The target is a predicted RecA/RadA-family phage recombinase from Paracoccus thiocyanatus.

Target sequence: MKNFIAAGDSITVLVDDIAMGTPITAGTGQIIGGIFGVAANSTGPVDIDDGSSVVLNLTGIYDLPKAPSQAWTVGAKVYWDTTNYRCTSEAGSNPLIGIAVLAVGATAAETTGRVRLNGVAL

Starting minibinder: SKEARMARLEERFRKEMALLSSHVAKNEAKLKKVEESDMDDAKKEAKVADIKSAIAQQYERMQMVINFYKKKKKKILQ

Predicted starting complex, target first:
């Protein structure tokens, strides 16, 4: 295989394009450079002088924060609410990031959803 | 150089504050629509609480950005 580099399940990206002064916490959903992934590592507050980097997991199944009072069925399309930093089944202008793999009800307390990431560009 | 570092800091600060302000504006518009809607009172109250919580979190993020900006500016100008 002459052109194979890696499996592509994760990438390392510079965090220049994310929130200034806000740390990245491992396990959180992040959009960097038009790519959605789950951070594999934490950083300190993003700095203008040092290129911090983060490994984004682009595939896999993760428990992620979810909009409350919103039922999901298995196979429902899951979008990332870039305004509120959580998953939603409401498309709107939100990018598609995967599908639900566990049903959840519509109570206000059901604020976690299980998502299989689609691993594609936003 | 000191000038180049300050320029990058000012650019990132303005960009981030503009983004967070736009998120607050989106949620304030959403809040107004929910308050004016015909939805059930219990459902409306829950949505209002969620939106207000999101706005509060957005203001907290703005404060974190402001605090970082102040610290970094002081270090650059030392």
């Amino acid at each position: 295989m002459k052109n194979f580099i890696a499996a592509g399940d994760s990438i390392t990206v510079l965090v220049d394009d994310i929130a200034m002064g806000t740390p990245i916490t491992a396990g959180t959903g992040q959009i960097i450079g038009g790519i959605f992934g789950v951070a594999a590592n934490s950083t300190g507050p993003v700095d203008i002088d040092d290129g911090s980097s983060v490994v984004l997991n682009l595939t896999g199944i993760y428990d992620l924060p979810k909009a409350p009072s919103q039922a999901w069925t298995v196979g429902a399309k899951v979008y990332w609410d870039t305004t509120n930093y959580r998953c939603t089944s409401e498309a709107g202008s939100n990018p598609l990031i995967g599908i639900a793999v566990l049903a959840v009800g519509a109570t206000a307390a059901e604020t976690t959803g299980r998502v299989r990431l689609n691993g594609v560009a936003l | 150089s000191k000038e180049a570092r300050m320029a990058r800091l000012e650019e990132r600060f303005r960009k981030e504050m503009a983004l967070l302000s736009s998120h607050v504006a989106k949620n304030e518009a959403k809040l107004k629509k929910v308050e004016e809607s015909d939805m059930d009172d219990a459902k409306k109250e829950a949505k209002v609480a969620d939106i207000k919580s999101a706005i509060a979190q957005q203001y907290e993020r703005m404060q974190m950005v402001i605090n970082f900006y102040k610290k970094k500016k002081k270090k650059i100008l030392q």

Every structure here, and every verdict on whether a change strengthens, weakens or preserves binding, is computed rather than measured.

The first variant makes Q58L and R61S in the binder's helix 2, where Q58 hydrogen-bonds to the backbone of target T83 and R61 rests against target Y85. The pair is predicted to be very harmful. No reliable bound pose emerges, perhaps because leucine cannot make that hydrogen bond and serine lacks arginine's reach.

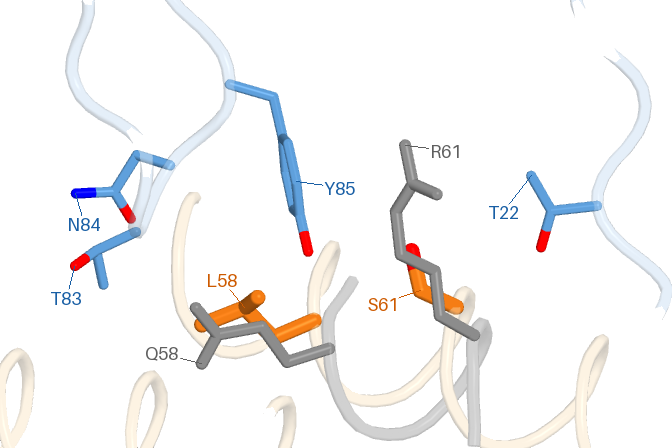
Q58L and R61S near target T83 and Y85, with old side chains gray, new ones orange and target residues blue. Dashes in these pictures mark polar contacts in a single prediction; the text follows the consensus of the predictions, so the two can differ.

The starting design remains the current lead and takes R12Y and H23F in helix 1. R12 hydrogen-bonds to the target backbone at D16 and I18 and touches I48, while H23 lies against target T83. These substitutions are predicted to be very harmful. The binder cannot be confidently placed, and the larger rings may fit these loops poorly.

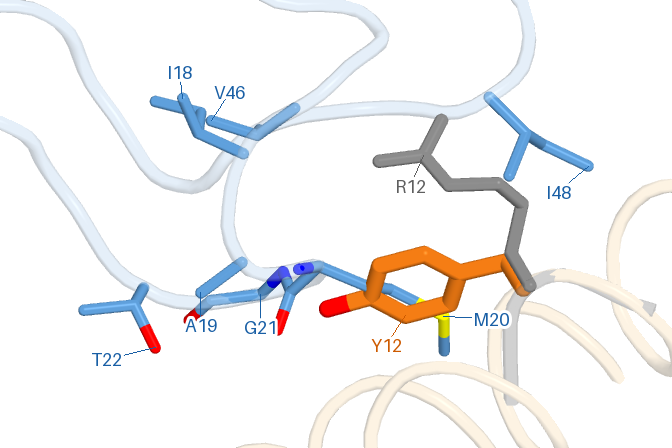
R12Y, overlaid on the earlier pose, near target I18, M20 and I48.

Next come L9W and F68N. In helix 1, L9 touches target M20 and I48; in helix 2, F68 covers target M20, G21, P45 and D47. The variant is predicted to be harmful. Its pose is uncertain, but tryptophan may crowd the patch while asparagine leaves it underfilled.

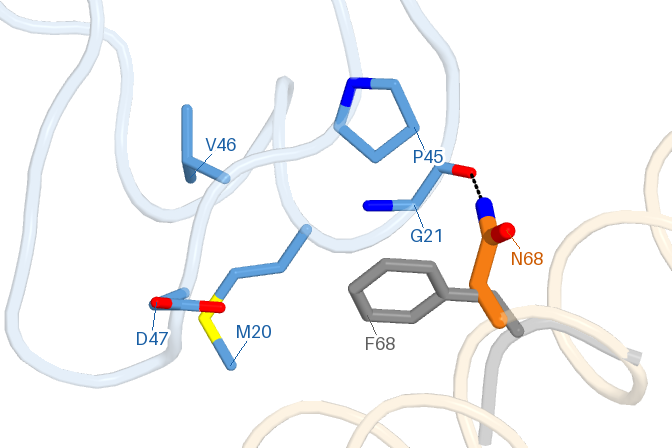
F68N beside target M20, G21 and P45.

H23Y and R61W put large aromatics where the binder meets target T83 and Y85, respectively. The combination is predicted to be harmful, with no dependable structure to show why.

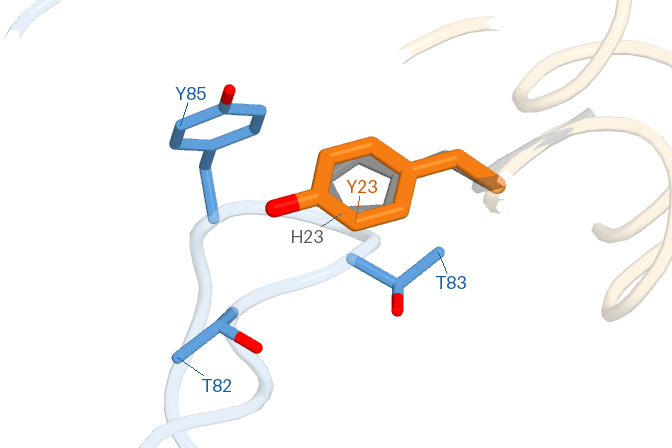
H23Y beside target T82, T83 and Y85.

L9V shortens the leucine on target M20 and I48, and R12L removes the arginine bonded to the target backbone at D16 and I18. Together they are predicted to be harmless, though they bring no gain and are not kept. V9 only grazes its partners, and binder R8 loses its salt bridge to target D49. L12 packs against target M20 and I48, which may compensate.

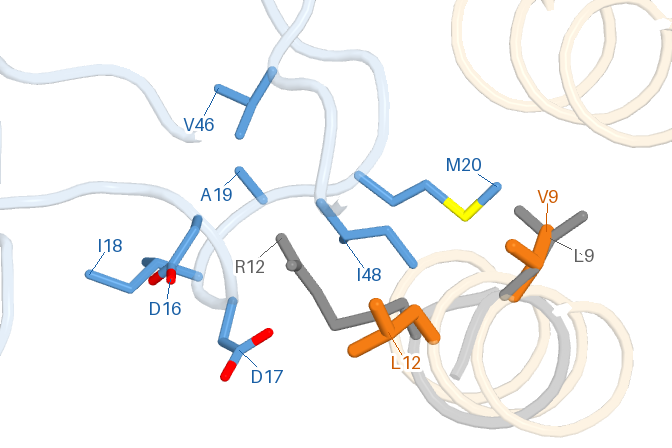
L9V and R12L near target I18, M20 and I48.

L20S and H23V alter helix 1, where L20 brushes target Y85 and H23 leans on target T83. The change is predicted to be very harmful. No convincing pose is found; the smaller side chains may leave too little surface against this region.

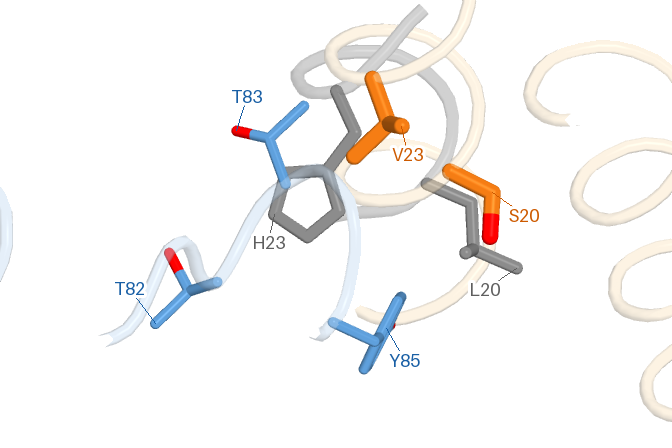
L20S and H23V near target T83 and Y85.

R12K replaces the same backbone-binding arginine, while E16S shortens a helix 1 glutamate resting on target A19. This variant is predicted to be harmless, and the current lead stays. K12 contacts target M20 and I48 without arginine's hydrogen bonds. S16 keeps the A19 contact and bonds to the target's M20 backbone, and binder K47 gains a salt bridge to target E90. Gains and losses plausibly cancel.

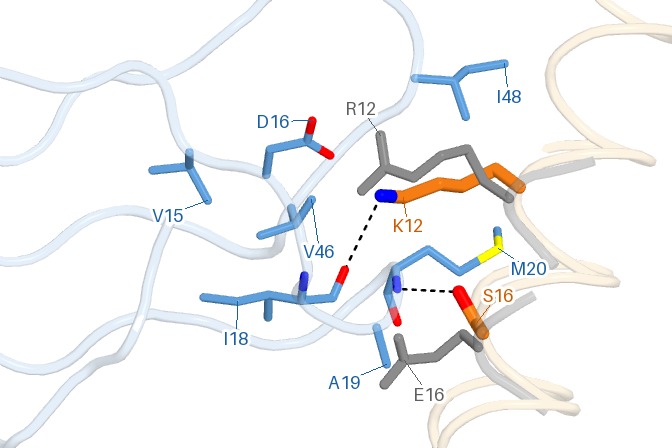
R12K and E16S near target A19, M20 and I48.

R5K and K26P change a salt-bridge partner of target D49 and a lysine that skims target T83. They are predicted to be harmful. The pose is unresolved, but lysine preserves the charge at position 5, so proline disrupting helix 1 is a reasonable suspicion.

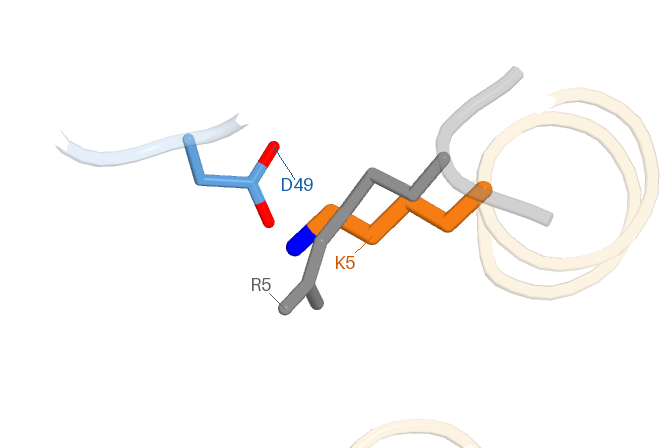
R5K beside target D49.

F68S removes the ring over target M20, G21, P45 and D47, and K72H replaces a helix 2 lysine that bridges to target D47 and D49 and touches I48. The pair is predicted to be harmful. S68 scarcely reaches M20 and G21. H72 keeps I48 and bonds to the backbone of target V46, probably too little to repay the lost packing and salt bridges.

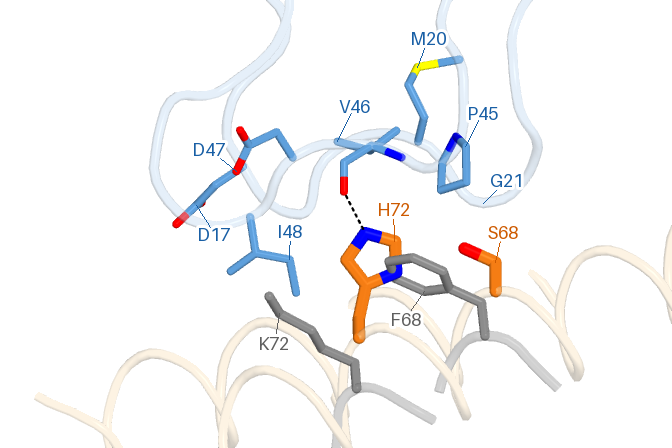
F68S and K72H near target M20, G21, V46 and D47.

A54E and I76L change helix 2 residues that only graze target N84 and I48, respectively. The result is predicted to be harmful. There is no trustworthy pose, and such faint original contacts do not explain the loss.

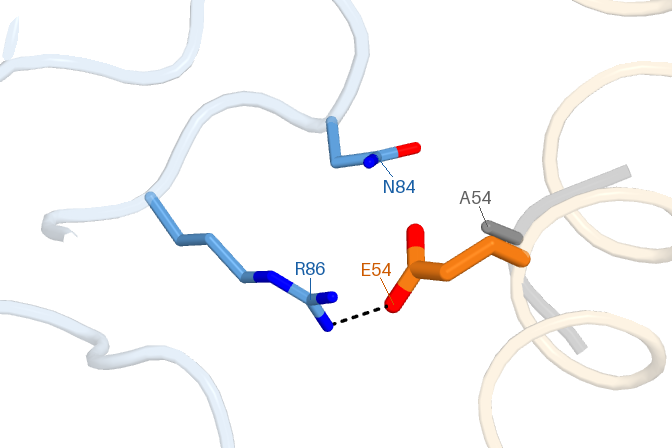
A54E beside target N84 and R86.

L9I and F68L swap in other hydrophobic residues at two binder positions flanking target M20. The swaps are predicted to be harmful. I9 shifts to target I18, L68 retains only M20, and binder K72 loses its bridge to target D47, although binder K75 gains one. Leucine may be unable to cover the patch as a flat ring does.

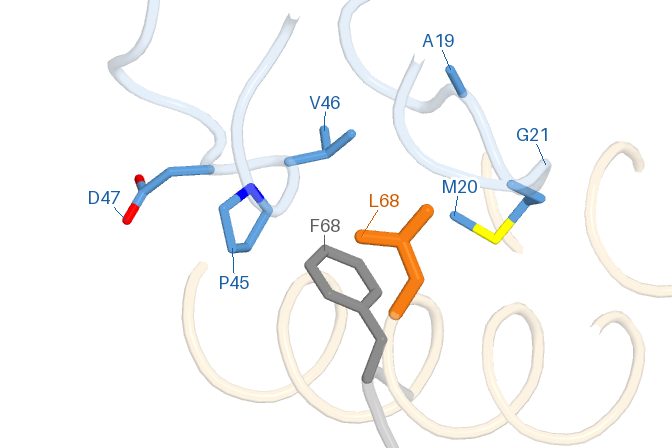
F68L beside target M20, G21 and P45.

A54N and Q58N place asparagines a turn apart, replacing the alanine near target N84 and the glutamine bonded to the backbone of target T83. This variant is predicted to be very helpful and becomes the current lead. N54 now packs against N84, while N58 only brushes T83 and N84. A closer fit to this polar loop may contribute, but the contacts hardly account for so large a gain, and neither substitution is tested alone.

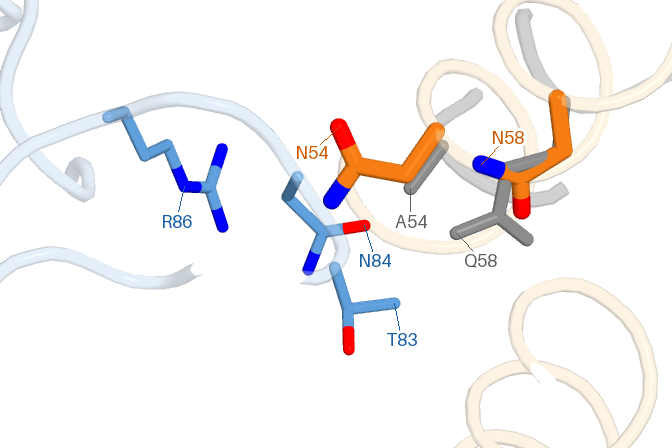
A54N and Q58N near target T83 and N84.

On this new background, E16M and N54Y replace the residues lying against target A19 and N84. They are predicted to be very harmful. Both contacts persist, with M16 also reaching target I18 and Y54 reaching target R86. The contacts leave the loss unexplained, though these sites may prefer polar side chains of modest bulk.

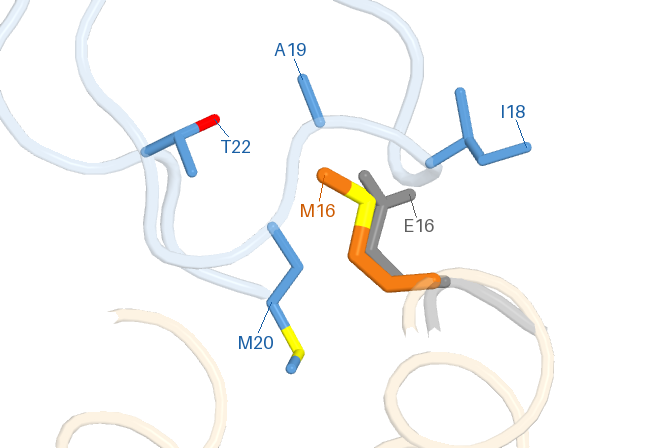
E16M beside target I18 and A19.

H23T and R61L shorten the binder's contacts with target T83 and Y85. The pairing is predicted to be very harmful. T23 still touches T83, but L61 sits on target T22 instead of Y85. Losing the tyrosine contact may outweigh new hydrogen bonds from binder E16 and N54.

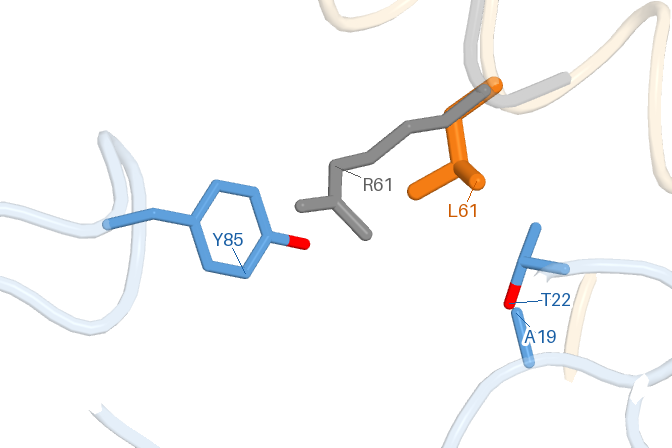
R61L near target T22 and Y85.

E16S returns alongside H23K, at the positions facing target A19 and T83. The variant is predicted to be helpful and takes over as the current lead. S16 again bonds to the target's M20 backbone. K23 lies along T83 and hydrogen-bonds to the target's T82 backbone and Y85, suggesting that a long chain with a donor tip suits this site. Elsewhere, binder N54 bonds to target N84, and binder R12 gains a bridge to target D49 as R5 loses its own. E16S was neutral when paired with R12K, which hints at a role for K23 without isolating it.

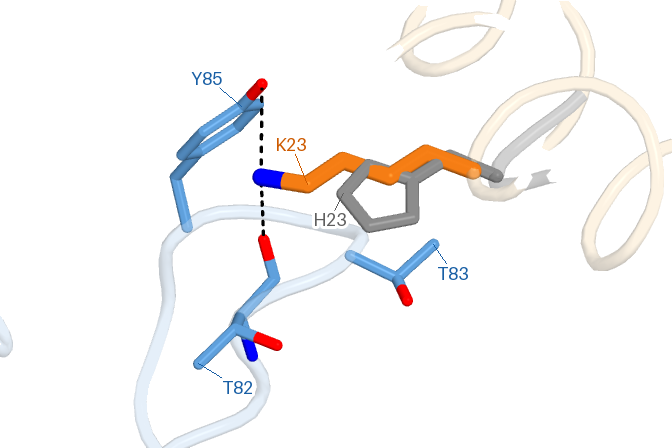
H23K beside target T82, T83 and Y85.

V34I alters a helix 1 residue with no lasting target contact, and R61K replaces an arginine that now touches target T22 and Y85 and hydrogen-bonds to the latter. The substitutions are predicted to be harmful. I34 still makes no stable contact, and K61 keeps only the Y85 packing. Arginine's broad, flat tip probably offers something that charge alone does not.

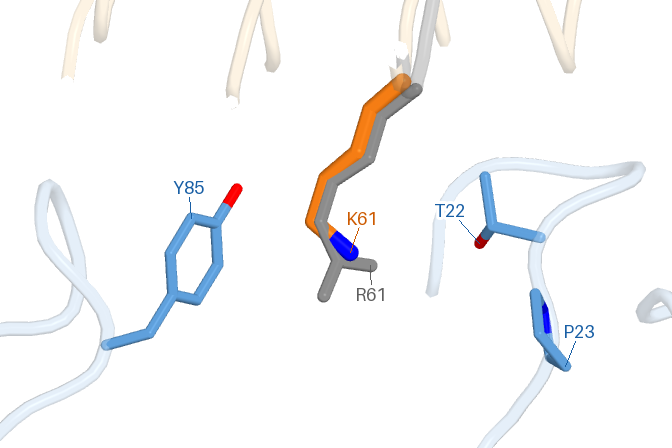
R61K near target T22, P23 and Y85.

The best design overall carries E16S, H23K, A54N and Q58N, and is predicted to bind far better than the start, with a confidently modelled interface.

Final sequence: SKEARMARLEERFRKSMALLSSKVAKNEAKLKKVEESDMDDAKKEAKVADIKSNIAQNYERMQMVINFYKKKKKKILQ

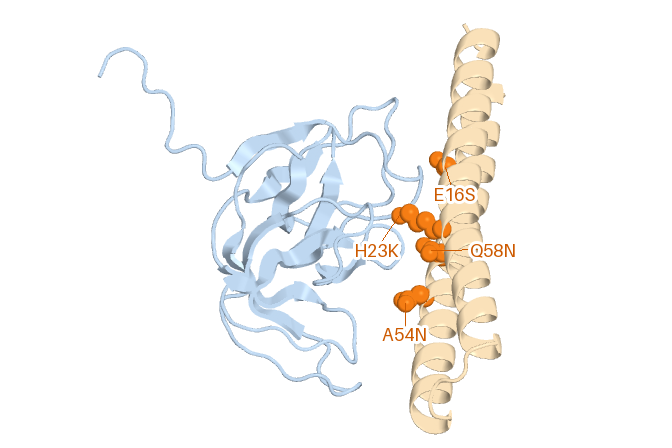
The final complex, with the target pale blue, the binder pale orange and the changed side chains as orange spheres.

The predictions favor a binder that grips two regions of this target. Around target M20, they favor hydrophobic cover from binder L9, F13, V65, F68 and Y69, with the ring at 68 extending over target G21 and P45. A small hydrogen-bonding serine fits at binder position 16, and positive side chains at 12 and 72 meet the target's acidic D47, D49 and D50, although position 12 tolerates leucine in one pairing.

Along target T82 to R86, they favor hydrogen-bonding side chains on the binder: lysine at 23, asparagines at 27, 54 and 58, and arginine at 61, with binder D50 pairing with target R86. The changes to avoid are shrinking binder F68, replacing R61, putting phenylalanine, tyrosine or a short branched residue at 23, placing glutamate or tyrosine at 54, and introducing proline into helix 1. Each of these warnings comes from paired substitutions, so the blame for any single position remains an inference.